A glutamate sits among isoleucine, methionine and leucine side chains on a helix near the end of the target, a negative charge in oily company. The target is the transcription factor WhiB from Mycobacteriaceae, and the binder is a minibinder of 83 residues. Every structure and verdict here comes from prediction, and none from measurement.

Target sequence: MSTAAEVQQWQKRAVCYLETSDAPEMWTSDRRPRDLLRKELQRMCQRCPVRVQCATEAVLTDAETGTYAGVYLPQNITANVARRTVALNELRAVAGLPSIGEEMSALGVSA

Starting binder: NKTMDAAQIAALNPAQREARRASLIRQLIAVRDRFHEAKRQVEDIEKNGIKSGEIRAAYELQKLRVQLYEAKMKAITKELDAL

In silico complex, binder last:
Amino acid sequence: MSTAAEVQQWQKRAVCYLETSDAPEMWTSDRRPRDLLRKELQRMCQRCPVRVQCATEAVLTDAETGTYAGVYLPQNITANVARRTVALNELRAVAGLPSIGEEMSALGVSA
Amino acid sequence: NKTMDAAQIAALNPAQREARRASLIRQLIAVRDRFHEAKRQVEDIEKNGIKSGEIRAAYELQKLRVQLYEAKMKAITKELDAL
């Protein structure tokens, strides 16, 4: 039997899951969080025991949009490609993963 | 989370192997979906025309992302076959 329990288990320890389950749109909005909300999300993610796993998952699945590990990831559309690349590299730094350019080189993809 | 080599895979106990398999399957599904989305965006740009240097730069980056997703799906599939 195939299971997704690994990701679900670590997600249950996330600060956003435990403390804002009644307001998931704080994290999943396709709009950039403003001032006070942004700072609050960053503070929550700074104290999150699974912050690295959160960043890793967002990178590995190339998440559509939302705030992960304190980093806002713009919607995956052509107009946002440059901004998404910056955000994904920030997430990669949190996760301890190579940058996008480094991964392309490792996989033999021409930049 | 990197592709594991054969020695790393051989060291996994059964529970670790199943957890790795489930993670890779979820990653594969997500990357496949992103691959198709990126291809649609490339096709949309080609249909509408490249109207500026900014759109051309985005177009080239999006084509590279399509190549990256394809390479990642291949790498994930290879690891799944080895588990």

Mutations are always made in the binder. Each mutant is built from, and compared with, the best design so far, called the template.

## Mutant 1: K2L

Problem: Is K2L predicted to be affinity-enhancing, affinity-reducing or affinity-neutral?

Solution: Affinity-enhancing, by a large predicted margin. In the binder's opening loop, K2 has no steady partner, whereas leucine packs against target L97, P98 and E103. Position 2 probably helps when it fastens the loop to the target, which lysine does not do in this template. K2L is carried forward.

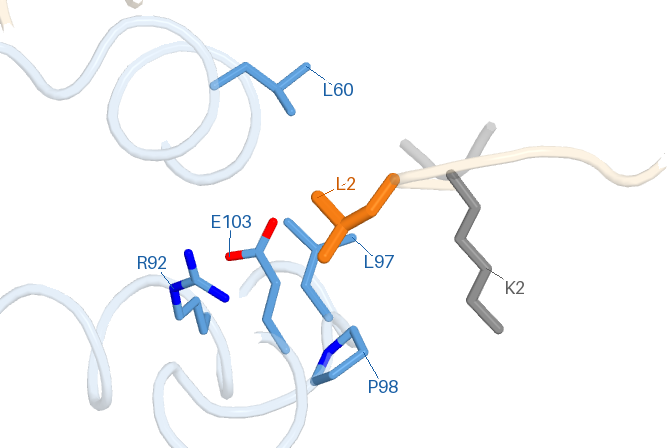
K2L beside target L97, P98 and E103, with the old side chain gray, the new one orange and target residues blue. Throughout, dashed lines are the polar contacts of just the one model drawn; a bond that most other predictions lack is treated as absent in the text.

## Mutant 2: R34H

Problem: Does R34H help or hurt predicted binding?

Solution: It hurts. On binder helix 2, R34 hydrogen-bonds to the backbone of target D62 and forms a salt bridge with target E64. Histidine bonds to the backbone of target T61 and D62 but loses the bridge. Being shorter and mostly uncharged, it seems less suited to this acidic loop. The template stays.

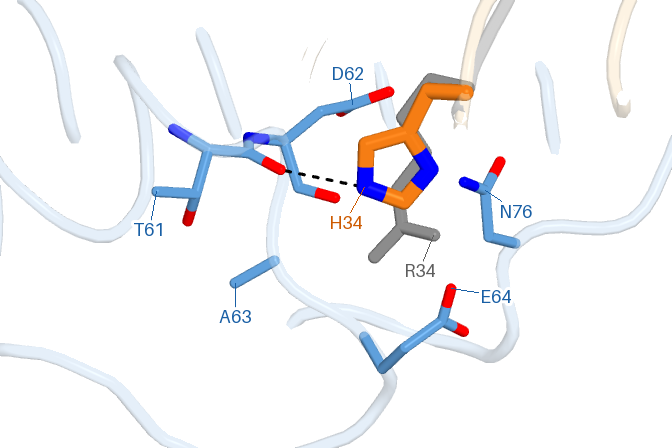
R34H with target T61, D62 and E64.

## Mutant 3: Q62Y

Problem: Does Q62Y impair binding in the model?

Solution: Yes, predicted binding is impaired. Q62, on binder helix 3, hydrogen-bonds to target T78 and rests against target V81. Tyrosine touches both but drops the bond. Elsewhere, binder L2 leaves target L97 and binder R26 leaves target Q8, so the cost may be spread across the interface. Q62 is kept.

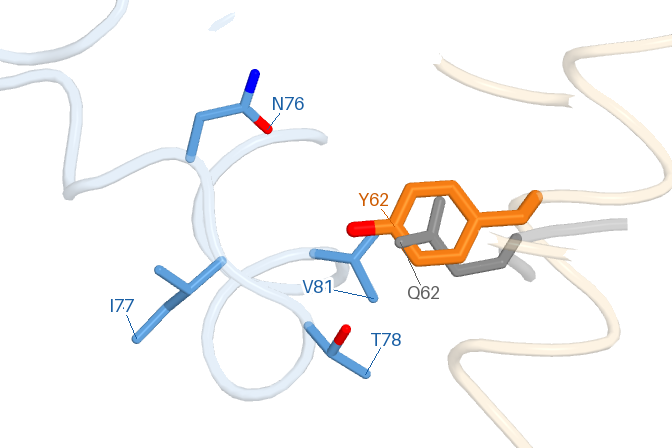
Q62Y with target T78 and V81.

## Mutant 4: L2Q

Problem: Would the L2Q mutant outcompete the template for the target?

Solution: No, it is predicted to lose heavily. Leucine's packing against target L97, P98 and E103 disappears, and the polar glutamine finds no lasting contact. This supports the inference that the binder's loop benefits from an anchor. L2 remains.

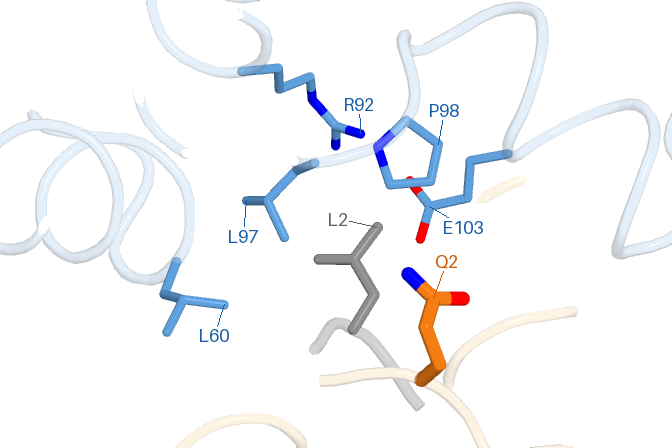
L2Q with target L97, P98 and E103.

## Mutant 5: R65L

Problem: What is the net effect of R65L on modelled binding?

Solution: A predicted net gain. On binder helix 3, R65 forms a salt bridge with target D62 and a hydrogen bond with target N76, but lies near the positive target R84. Leucine only grazes target V81, T85, I100 and M104. Removing repulsion beside a largely nonpolar patch may outweigh the lost polar contacts. R65L joins the template.

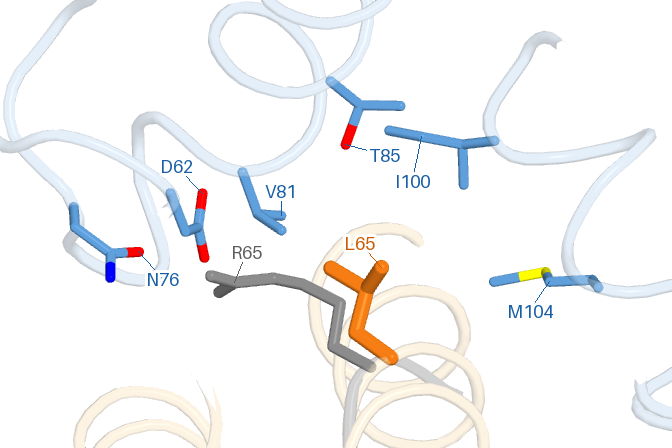
R65L with target D62, N76, V81, T85, I100 and M104.

## Mutant 6: K72R

Problem: Is predicted binding better after K72R, or not?

Solution: Not better; about unchanged. On binder helix 3, lysine and arginine both form a salt bridge with target E103 while sitting near the like charge of target R92. Arginine adds a hydrogen bond to the backbone of target L60, without evident benefit. Either positive side chain seems to serve, and the template keeps K72.

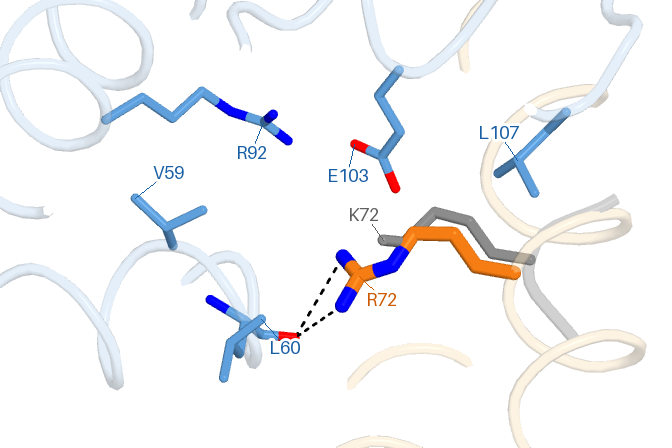
K72R with target L60, R92 and E103.

## Mutant 7: K72D

Problem: Should K72D be categorised as enhancing, reducing or neutral for predicted affinity?

Solution: Affinity-reducing, and sharply so in the prediction. The binder can no longer be placed with confidence, so its new contacts are unknown. Reversing the charge presumably replaces the attraction between binder K72 and target E103 with repulsion. The mutation is dropped.

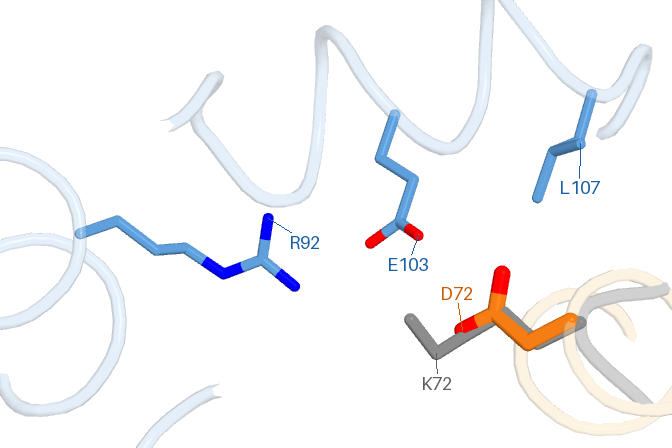
K72D laid onto the template's pose, with target R92, E103 and L107.

## Mutant 8: Q67M+L68I

Problem: Does Q67M+L68I help or hurt?

Solution: It greatly hurts predicted binding. On the template's helix 3, Q67 lies against target V109, and L68 against target E103 and M104. The mutant has no reliable bound arrangement. Isoleucine branches close to the backbone and may fit this helix poorly, but neither mutation can be blamed alone. Both are discarded.

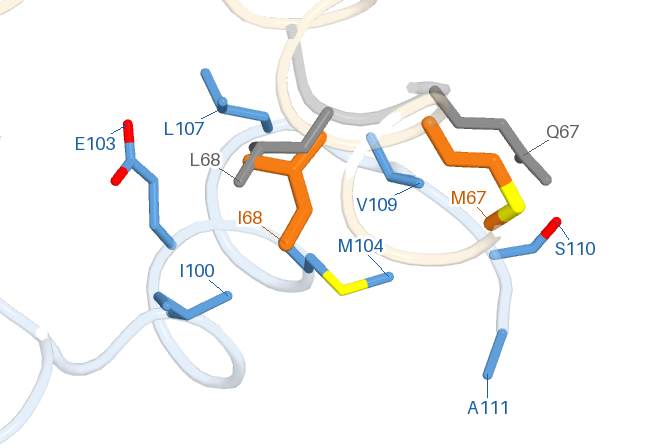
Q67M+L68I with target E103, M104 and V109.

## Mutant 9: L64Y

Problem: Is L64Y expected to impair binding?

Solution: Yes, modelled binding is severely impaired. L64, on binder helix 3, meets A111 at the very end of the target. With tyrosine, the binder's placement becomes uncertain. A large ring with a polar tip may not fit where leucine does, though no contacts are available to confirm this. L64 stays.

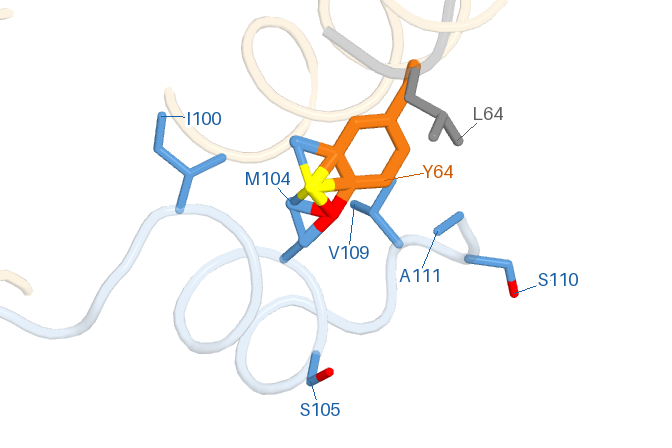
L64Y with target M104, V109 and A111.

## Mutant 10: Q41H+A71I

Problem: Would Q41H+A71I outcompete the template?

Solution: No, it is expected to lose by a wide margin. Q41, on binder helix 2, hydrogen-bonds to the target backbone at N76 and T78 and to the T78 side chain. Histidine loses these bonds, retaining only packing against target I77. On binder helix 3, position 71 touches target L107 as either alanine or isoleucine. The lost bonds are a plausible cause, but added bulk at 71 could also contribute. Neither mutation is kept.

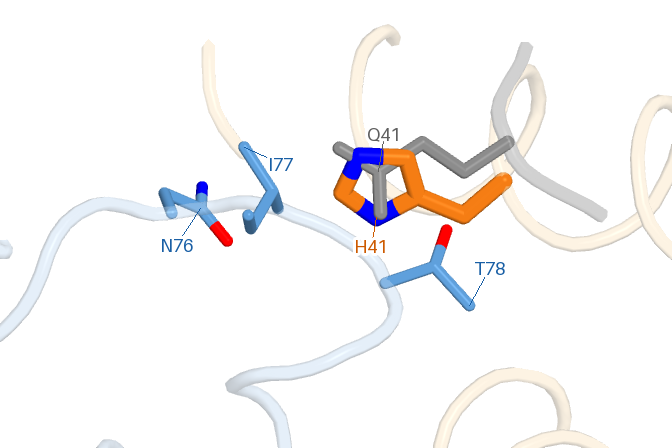
Q41H with target N76, I77 and T78.

## Mutant 11: L61K+L68I

Problem: What net effect does L61K+L68I have on computed binding?

Solution: A large predicted loss. On the template's helix 3, L61 covers target V81 and A82, while L68 meets target E103 and M104. The mutant yields no trustworthy complex. A charge on a nonpolar patch could be costly, but L68I also appears in mutant 8 and may contribute to both losses. The template stands.

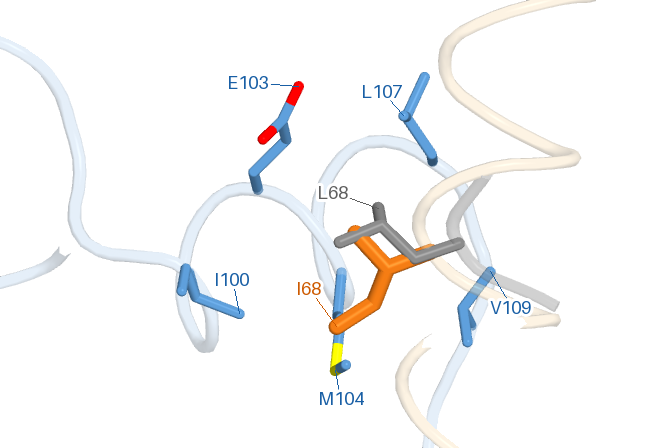
L68I laid onto the template's pose, with target I100, E103 and M104.

## Mutant 12: K72M

Problem: Is modelled binding better after K72M, or not?

Solution: It is predicted to be far worse. Methionine has roughly lysine's reach but cannot form its salt bridge with target E103, and the model settles on no convincing placement. Together with the arginine and aspartate results, this suggests that binder position 72 needs a positive charge. K72M is set aside.

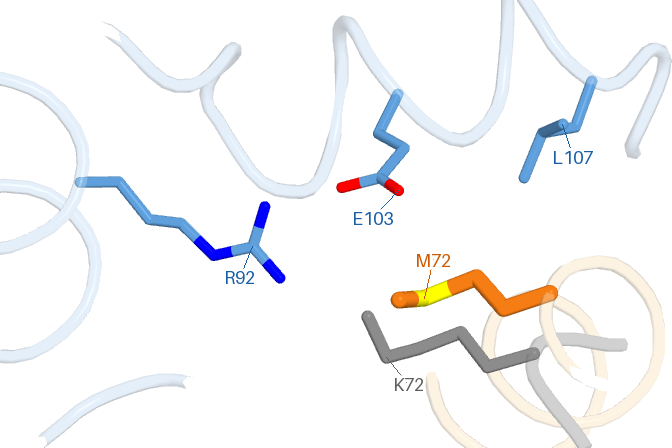
K72M with target R92, E103 and L107.

## Mutant 13: Q27M+L61W

Problem: Is Q27M+L61W affinity-enhancing, affinity-reducing or affinity-neutral in the model?

Solution: Strongly affinity-reducing, as computed. Position 27, on binder helix 2, contacts target L60 before and after. At binder position 61, tryptophan keeps target V81 but trades target A82 for T85, I100 and M104. Meanwhile, binder Q41 loses its bond to the backbone of target T78, and binder L2 leaves target E103. The large ring may nudge the binder out of register, although its effect is not isolated. Neither mutation advances.

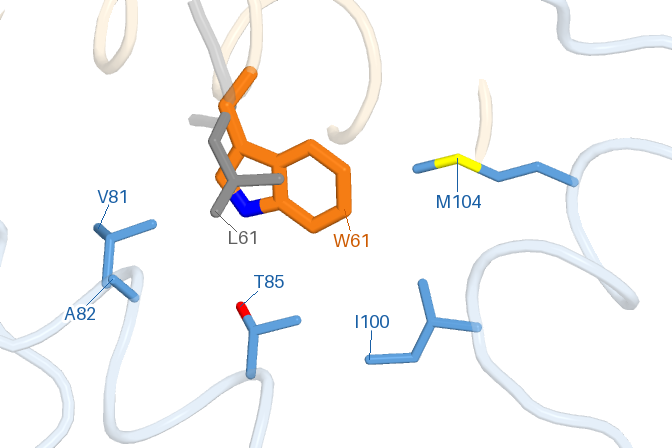
L61W with target V81, A82, T85, I100 and M104.

## Mutant 14: L68W+K72R

Problem: Does L68W+K72R help or hurt?

Solution: It helps predicted binding. Tryptophan retains leucine's packing against target E103 and M104, extends to target R92 and I100, and hydrogen-bonds to that same glutamate. Binder R72 keeps the salt bridge to target E103, adds another to target D62 and bonds to the backbone of target L60.

Because K72R alone is neutral, the gain points to L68W, possibly in cooperation with the arginine. A broad ring with a hydrogen-bond donor seems well matched to a glutamate among nonpolar neighbours. Both mutations enter the template.

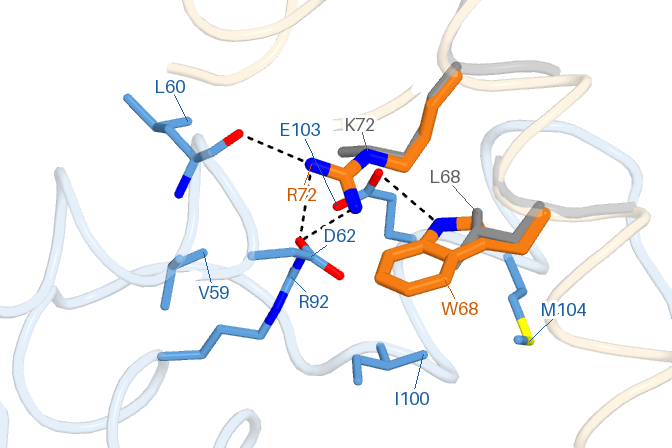
L68W+K72R with target L60, D62, R92, I100, E103 and M104.

## Mutant 15: L2K

Problem: Does L2K impair predicted binding?

Solution: No, it is left about intact. In this template L2 touches only target E103, and the restored lysine lies against target L60 and L97, which it does not do in the starting binder. Its hydrocarbon stem may now supply an equivalent anchor, so the value of a residue appears to depend on its template. L2 is retained.

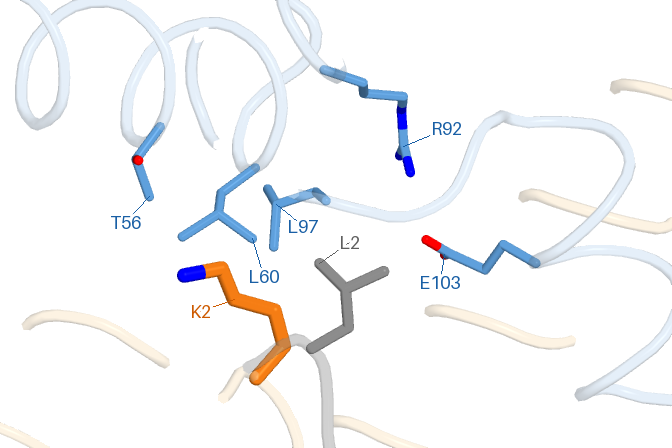
L2K with target L60, L97 and E103.

## Mutant 16: Q27L+W68Y

Problem: Would Q27L+W68Y beat the template in competition for the target?

Solution: No, it is predicted to fall far behind. Binder position 27 still meets target L60. Tyrosine at 68 hydrogen-bonds to target R92 and E103 and reaches target L107, but gives up tryptophan's packing against target R92 and I100. Binder R72 also loses its bridge to target D62. These losses may explain the drop, though Q27L cannot be cleared: both mutants that replace Q27 fare badly. The template is unchanged.

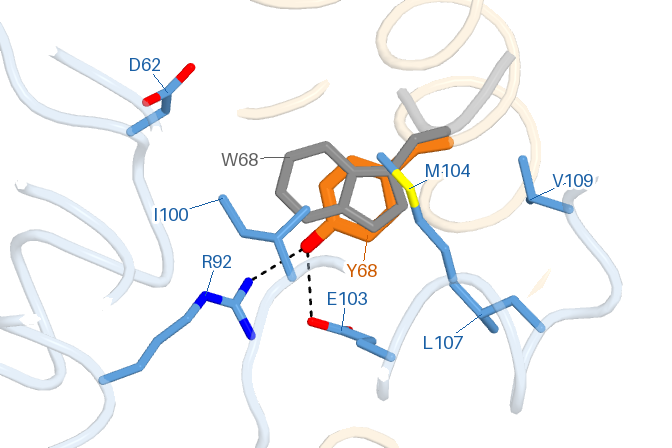
W68Y with target R92, I100, E103, M104 and L107.

## Mutant 17: R34N+Q62N

Problem: What is the net effect on binding when the template takes R34N+Q62N?

Solution: A large computed loss. Asparagine at 34 still touches target D62 and bonds to target N76, but lacks arginine's backbone hydrogen bond. Binder position 62 only brushes the target either way. Other hydrogen bonds vanish too: binder E37 to target N76, binder Q41 to the target T78 backbone, and binder W68 to target E103. The pair appears to disturb a wider polar network, and is dropped.

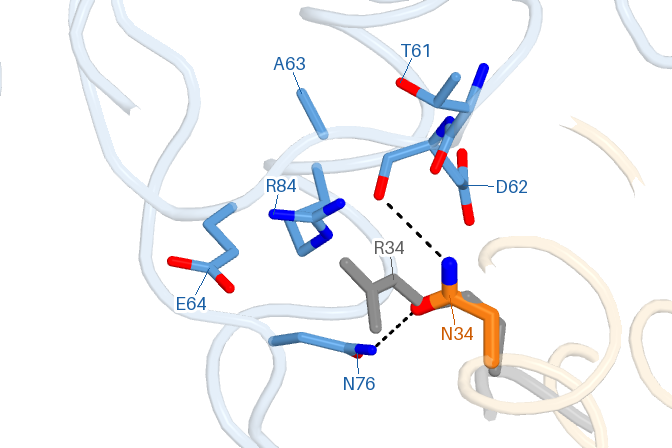
R34N with target D62, E64, N76 and R84.

## Mutant 18: D33F

Problem: Is binding expected to be better after D33F, or not?

Solution: Not better; the prediction is about the same. D33, on binder helix 2, has no stable target partner, and phenylalanine merely skims target E64. The position probably lies too far toward the rim for a ring to find useful packing. D33 stays.

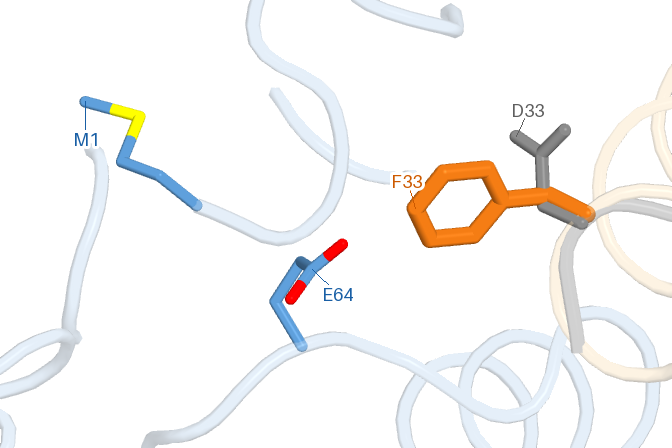
D33F with target M1 and E64.

## What the predictions favor

The best design overall is mutant 14, which carries K2L+R65L+L68W+K72R and is predicted to bind far better than the start.

Final binder: NLTMDAAQIAALNPAQREARRASLIRQLIAVRDRFHEAKRQVEDIEKNGIKSGEIRAAYELQKLLVQWYEARMKAITKELDAL

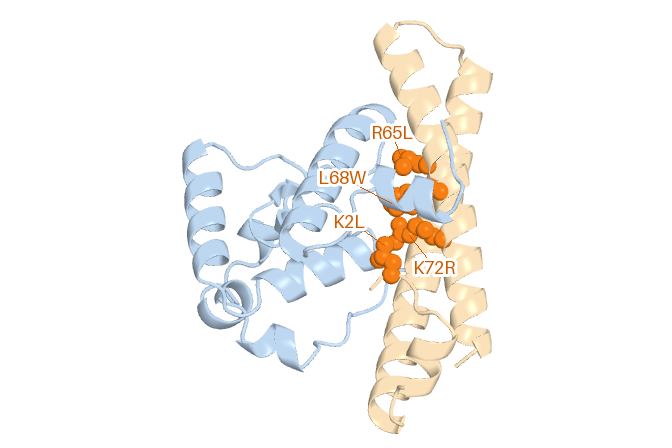
The whole final complex, with the target pale blue, the binder pale orange and side chains that differ from the start as orange spheres.

Around target E103, the predictions favor tryptophan at binder position 68 for packing and hydrogen bonding, together with a positive charge at 72, arginine in the best design. Along the same binder helix they favor leucines: at 61 against target V81 and A82, at 64 against target M104, V109 and A111, and at 65 in place of a positive charge near target R84.

On binder helix 2, they favor long polar side chains that reach the target's loop backbone: R34 for target D62, and Q41 for target N76 and T78. Binder position 2 does best with a side chain that rests on the target, as leucine does and as lysine can in the final template.

The predictions argue against an acidic or neutral residue at binder position 72, histidine at 34, glutamine at 2, and tyrosine at 62 or 64. With less certainty, since these mutations come only in pairs, they also discourage charge or great bulk at 61, isoleucine or tyrosine at 68, and replacing the binder's Q27, Q41 or A71.